# Designing a minibinder against a DUF4252 protein

The target is a DUF4252 domain-containing protein from Formosa. Its site is a largely hydrophobic surface of strands and helices, bordered by polar residues.

Target sequence: MKAQHSIFILAICFTLFLTSCNSTPTLQTYIVDHQEAPNFTTVDLPLSVLKVDQTKLNEDQKTAYNAIKRLNFLGYKKETTDSDTYLNEKTQVENILNDEAYNELMVINNHGGKFTLKYLGDDDQSIDELIVYGNAKDTGFGILRVLGDDMNPSQIMSLAKVLEQGDVDMSQVEGLVKFFN

Starting binder, 66 residues: SDNDFIGFIIKIIALAILIIVIYHKAKKNGNEESSKRAKRIAKRLLKKAEKGELDFDELMKIVLKL

Here is the predicted structure of the unmutated complex.
């Protein structure tokens, strides 16, 4: 009798764990699910795509440079005859970004589109992801993520001066260029 | 050209990071005037970004004052 109750209790607990694993889509799971889908463009790059002379970085800049792991982009370009798919995908992304985990920084409205800037992190001095979501009316949408580990904004700002002057390895960003053309 | 587009993306990222820094420093100072000043700076930068007038040199000048 007690062995049957223990097996039954274990089965119930295992079943509950399985149902708990079916959480709401995250931005990461959305991107992985769509990276090879029609009309989507994916670019995933190390920070080294920006050709920076690392021997000239000070210690704060080196810490910031090493905290940034990858730059990730997913874009959807609307085809003229595909308005329902565009609206469905745009709505899914916007619903994901409405989750409280995504801390909103600002919304930029430009005549050609709308940019929403957010971050993920429990502490505004230790950020995991910086997110730029852009939506251009009837043209498409894009999600740019700066992925990192314990990214410190003040240290990253000290690095920004160097990054702005760096050359870009254009062979690695060809997908981005084609998407925006 | 292609570097101009990458430069634009870098400016948007830099703006986001600057906003985080401004608000953190205002929170660390812990007074109402610092918070109001941070909101005014952020609002001004937002208006410039919406007009397409955001300039990286201007962003860096603001950083140097922090």
């Amino acid at each position: 009798m007690k062995a049957q109750h223990s097996i039954f209790i274990l089965a119930i607990c295992f079943t509950l764990f399985l149902t708990s694993c079916n959480s709401t889509p995250t931005l990461q799971t959305y991107i992985v699910d769509h990276q090879e889908a029609p009309n989507f463009t994916t670019v995933d790059l190390p920070l080294s795509v920006l050709k920076v002379d690392q021997t000239k970085l000070n210690e704060d800049q080196k810490t910031a440079y090493n905290a940034i792991k990858r730059l990730n982009f997913l874009g959807y370009k609307k085809e003229t005859t595909d308005s329902d798919t565009y609206l469905n995908e745009k709505t899914q992304v916007e619903n994901i970004l409405n989750d409280e985990a995504y801390n909103e920084l600002m919304v930029i409205n430009n005549h050609g589109g709308k940019f929403t800037l957010k971050y993920l992190g429990d502490d505004d001095q230790s950020i995991d992801e910086l997110i730029v979501y852009g939506n251009a009316k009837d043209t498409g949408f894009g999600i740019l993520r700066v992925l990192g580990d314990d990214m410190n904004p003040s240290q990253i700002m000290s690095l920004a001066k160097v990054l702005e002057q760096g050359d870009v390895d254009m062979s690695q960003v060809e997908g981005l260029v084609k998407f925006f053309n | 050209s292609d570097n101009d587009f990458i430069g634009f993306i870098i400016k948007i990222i830099a703006l986001a990071i600057l906003i985080i820094v401004i608000y953190h420093k205002a929170k660390k100072n812990g007074n109402e005037e610092s918070s109001k000043r941070a909101k005014r700076i952020a609002k001004r930068l937002l208006k410039k970004a919406e007009k397409g007038e955001l300039d990286f040199d201007e962003l860096m000048k603001i950083v140097l004052k922090l």

All structures and binding outcomes here are computed predictions, and none has been measured in an experiment. Each trial makes one edit to the incumbent, the best binder so far.

## The binder's first and second helices

Trial 1. The starting binder has no reliable placement on the target. What comes of changing alanine 49 to valine in its second helix?

Prediction: The edit is predicted to be harmful and is dropped. Placement remains uncertain, so contacts cannot explain why.

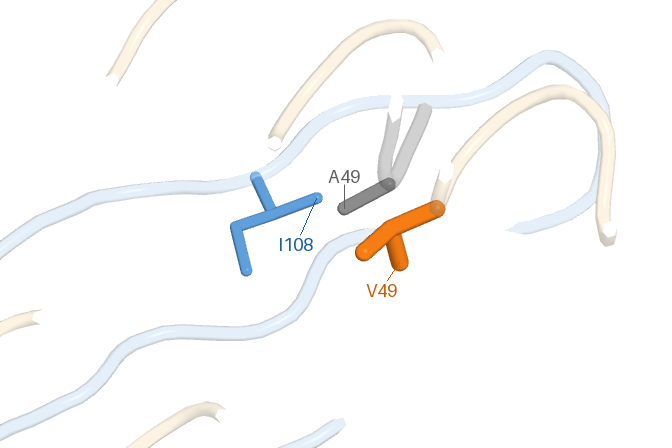
Alanine 49 to valine near target Ile108, with the old side chain gray, the new one orange and the target blue. Throughout, dashed lines are the polar contacts of just the one model drawn; some don't hold up in repeat predictions, and the text doesn't count them.

Trial 2. Binder Ile17, in the first helix, has no trustworthy contacts either. What follows from changing isoleucine 17 to leucine?

Prediction: A large predicted gain makes this the incumbent. The binder now settles with Leu17 against target Leu130, Pro153, Ile156 and Met157. That patch suits a hydrophobic side chain, but both residues are hydrophobic, so the contacts do not explain the size of the gain.

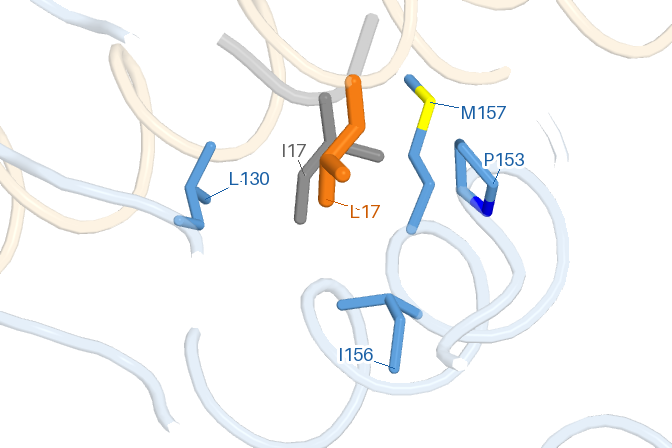
Isoleucine 17 to leucine, with target Leu130, Pro153, Ile156 and Met157.

Trial 3. Binder Ile22, on the same helix, makes no lasting contact with the target. Does changing isoleucine 22 to leucine matter?

Prediction: The variant is far less likely to bind, by the model, and Ile22 stays. Reliable placement is lost, perhaps through altered packing within the binder.

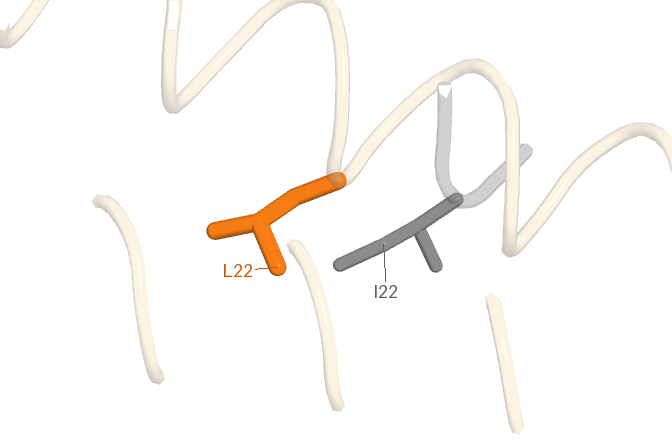
Isoleucine 22 to leucine, with no target residue near enough to draw.

Trial 4. Early in the first helix, binder Phe5 rests against target His111, Phe115 and Phe180. How does phenylalanine 5 to alanine fare?

Prediction: This is a large predicted loss, so Phe5 remains. The binder's position again becomes uncertain, suggesting that a methyl group cannot replace the ring as an anchor among aromatic neighbours.

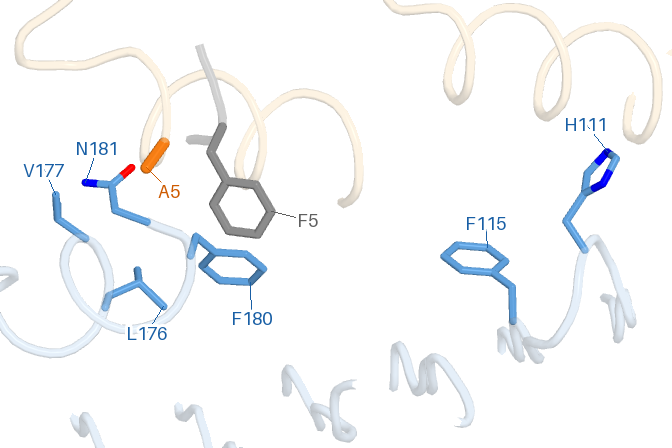
Phenylalanine 5 to alanine, with target residues including His111, Phe115 and Phe180.

## The target's strands and neighbouring surface

Trial 5. In the second helix, binder Leu46 touches the target's strand residues Met106 and Ile108. What does changing leucine 46 to lysine do?

Prediction: The result is a far better predicted binder and becomes the incumbent. Lys46 keeps the contact with target Met106 and hydrogen-bonds to the backbone of Val107. Lysine's long carbon chain and polar tip probably suit a strand offering both greasy side chains and an available backbone oxygen.

The first helix's contacts shift too. Binder Ile9, Ile12 and Ile13 now meet target Leu144, Val132 and Val146, respectively, while binder Ile6, Phe8 and Ile9 leave target Val177, Asn110 and Phe115.

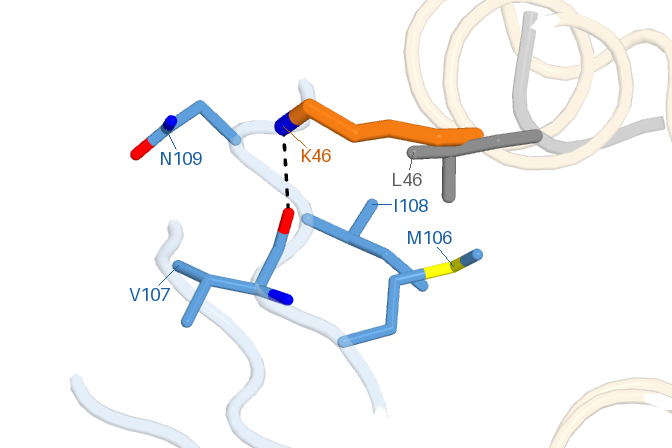
Leucine 46 to lysine, with target Met106, Val107, Ile108 and Asn109.

Trial 6. Binder Ile20, in the first helix, lies among target Leu105, Tyr119, Asp124 and Pro153. What happens on changing isoleucine 20 to tryptophan?

Prediction: The edit is predicted to impair binding greatly and is discarded. Trp20 keeps those neighbours and adds target Gln125, but other contacts rearrange: binder Phe5 trades target Leu176 for Phe115, and binder Ile9 loses target Leu144. The bulky ring may push the helix out of position.

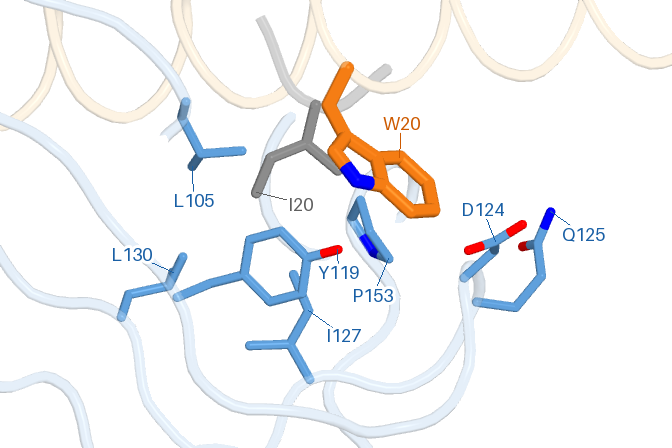
Isoleucine 20 to tryptophan, with target residues including Leu105, Tyr119, Asp124, Gln125 and Pro153.

Trial 7. Binder Ile10, also in the first helix, only grazes target Leu163. What is the effect of isoleucine 10 to alanine?

Prediction: It is predicted to be harmless, but brings no gain, so the incumbent stands. Ala10 has no consistent target contact, and the original touch probably contributes little.

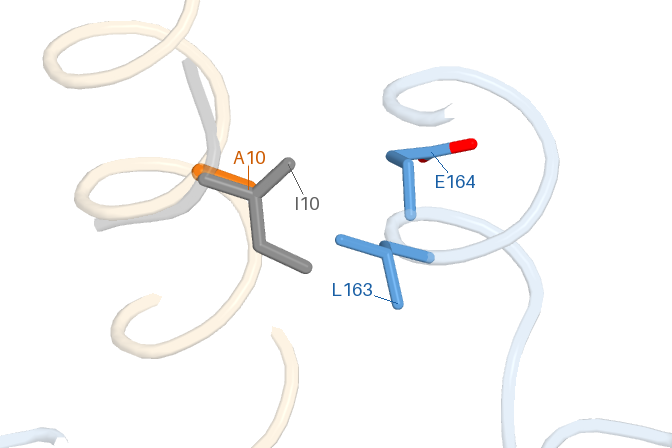
Isoleucine 10 to alanine, with target Leu163 and Glu164.

Trial 8. Binder Glu50, in the second helix, lies against target Ile108 and Asn109. It hydrogen-bonds to the Asn109 backbone, and its own backbone bonds to target Asn110. How does glutamate 50 to asparagine compare?

Prediction: Predicted binding is about the same, and Glu50 stays. Asn50 gives up the packing but keeps the hydrogen bonds, while some contacts elsewhere reshuffle. Negative charge appears dispensable here.

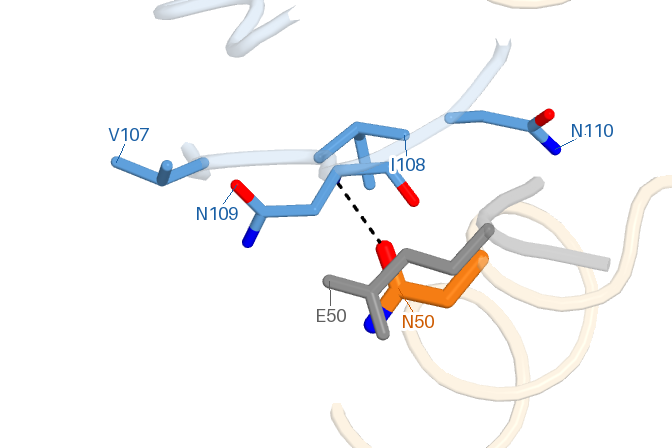
Glutamate 50 to asparagine, with target Val107, Ile108, Asn109 and Asn110.

Trial 9. With binder Glu50 still beside target Ile108, Asn109 and Asn110, what about glutamate 50 to aspartate?

Prediction: The variant is about as likely to bind, by the model, and is not adopted. Asp50 touches target Asn109 and bonds to its backbone. Glutamate, asparagine and aspartate all make that bond, which may explain their similar outcomes.

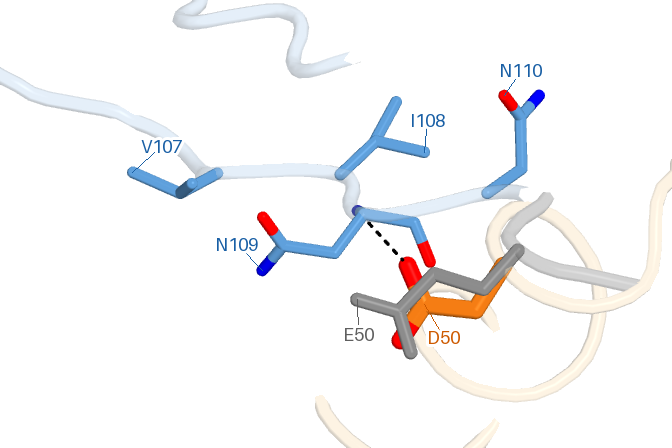
Glutamate 50 to aspartate, with target Val107, Ile108, Asn109 and Asn110.

Trial 10. Binder Ala16, in the first helix, sits against the target's strand residues Leu117 and Leu130. What comes of alanine 16 to methionine?

Prediction: There is no clear predicted gain or loss, so Ala16 remains. Met16 also reaches target Leu105, Ile131 and Val132, and binder Ile12 replaces Leu15 against target Leu117. There seems to be room, but extra contact need not help.

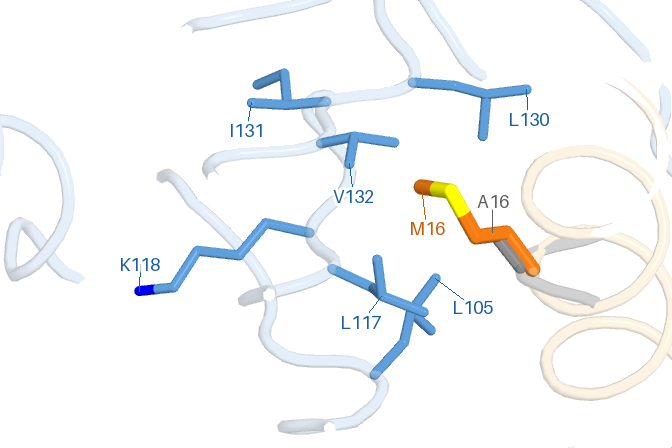
Alanine 16 to methionine, with target residues including Leu105, Leu117, Leu130 and Val132.

## The target's helices and loops

Trial 11. Binder Asp2, in the opening loop, touches target Met170. Does aspartate 2 to glutamine make a difference?

Prediction: The edit is predicted to be neutral and is not kept. Gln2 still meets Met170, suggesting that the charge matters little. Binder Ala14 and Leu18 pick up target Met157 without evident benefit.

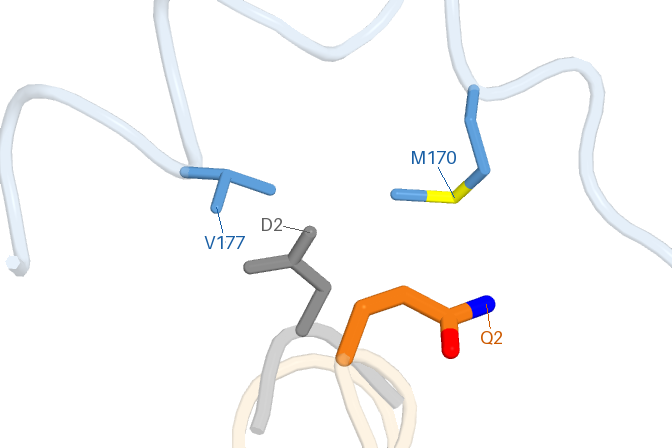
Aspartate 2 to glutamine, with target Met170 and Val177.

Trial 12. Binder Ile20 still contacts target Leu105, Tyr119, Asp124 and Pro153. How does isoleucine 20 to methionine fare?

Prediction: Modelled binding hardly changes, and Ile20 stays. Met20 keeps these partners and adds target Ile127, while the backbone of binder Ala49 loses its hydrogen bond to target Asn110. A flexible chain probably fits where tryptophan's rigid bulk does not.

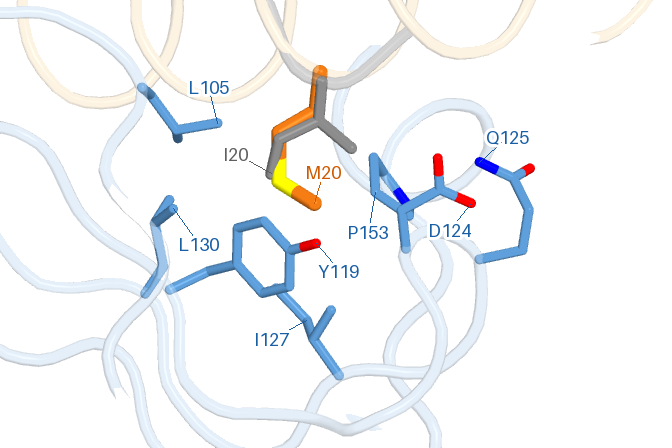
Isoleucine 20 to methionine, with target residues including Leu105, Tyr119, Asp124, Ile127 and Pro153.

Trial 13. Binder Phe56, in the third helix, lies along the target's helical residues Ala160, Lys161 and Glu164. What does phenylalanine 56 to tyrosine do?

Prediction: The edit is predicted to be harmless, leaving the incumbent in place. Tyr56 touches only Glu164, while binder Leu18 gains target Met157. The added hydroxyl may be tolerated because this edge is fairly polar.

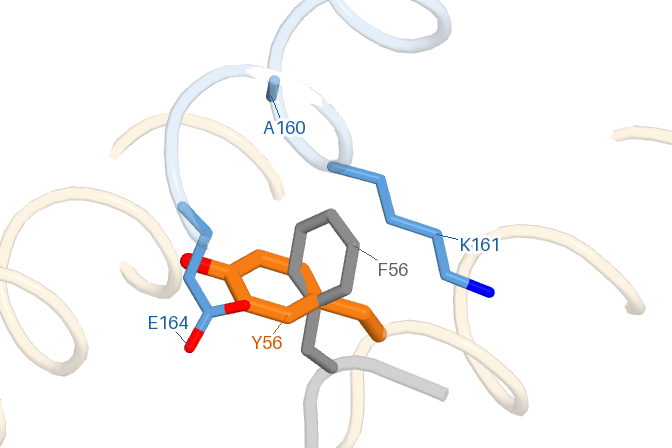
Phenylalanine 56 to tyrosine, with target Ala160, Lys161 and Glu164.

Trial 14. Binder Leu17 nestles among target Leu130, Pro153, Ile156 and Met157. What happens on changing leucine 17 to isoleucine, its starting identity?

Prediction: The variant is a comparable predicted binder, and Leu17 is retained. Ile17 touches the same residues. The large effect in trial 2 therefore seems to depend on context: with Lys46 present, either side chain serves.

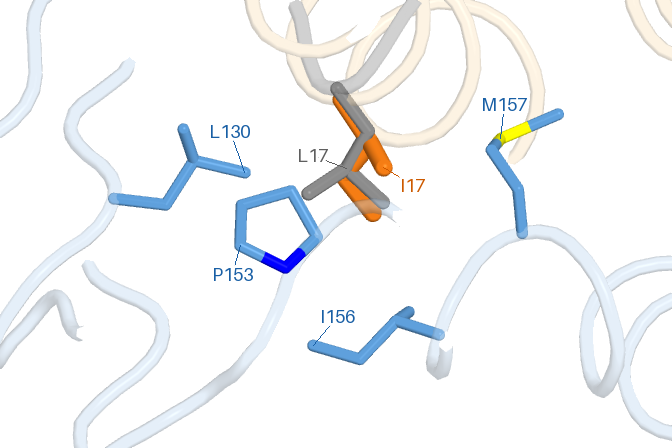
Leucine 17 to isoleucine, with target Leu130, Pro153, Ile156 and Met157.

Trial 15. Binder Val63, in the third helix, touches target Met157. What follows from valine 63 to phenylalanine?

Prediction: The edit is predicted to improve binding and is kept. Phe63 holds Met157 and reaches target Ser154, although the backbone of binder Ala49 loses its bond to target Asn110. The ring probably covers more of the target helix.

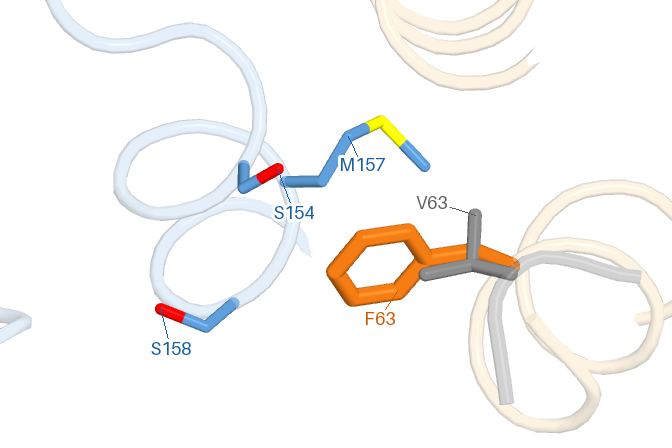
Valine 63 to phenylalanine, with target Ser154, Met157 and Ser158.

## The whole interface

The best design combines isoleucine 17 to leucine, leucine 46 to lysine and valine 63 to phenylalanine. By the model, it is confidently placed and far more likely to bind than the start.

Final sequence: SDNDFIGFIIKIIALALLIIVIYHKAKKNGNEESSKRAKRIAKRLKKKAEKGELDFDELMKIFLKL

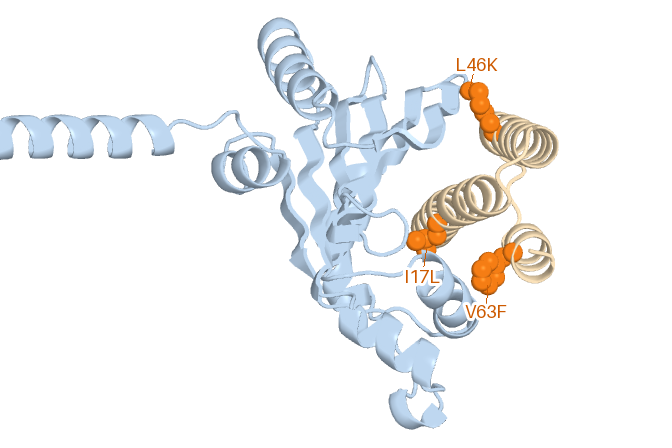
The final complex, with the target pale blue, the binder pale orange and side chains that differ from the start as orange spheres.

The predictions favor a hydrophobic first helix laid across the target's strands. It carries an aromatic ring at binder position 5 against target Leu176 and Phe180, leucine or (in the improved design) isoleucine at 17, and isoleucine or methionine at 20. Alongside, they favor binder Lys46 bonding to the backbone of target Val107, and binder Phe63 covering target Ser154 and Met157.

Binder positions 2, 10, 16, 50 and 56 tolerate the edits tried, though only polar side chains are tested at 50. The predictions argue against alanine at 5, tryptophan at 20, valine at 49 (tried only in the starting design) and leucine at 22, even though that position has no stable target contact.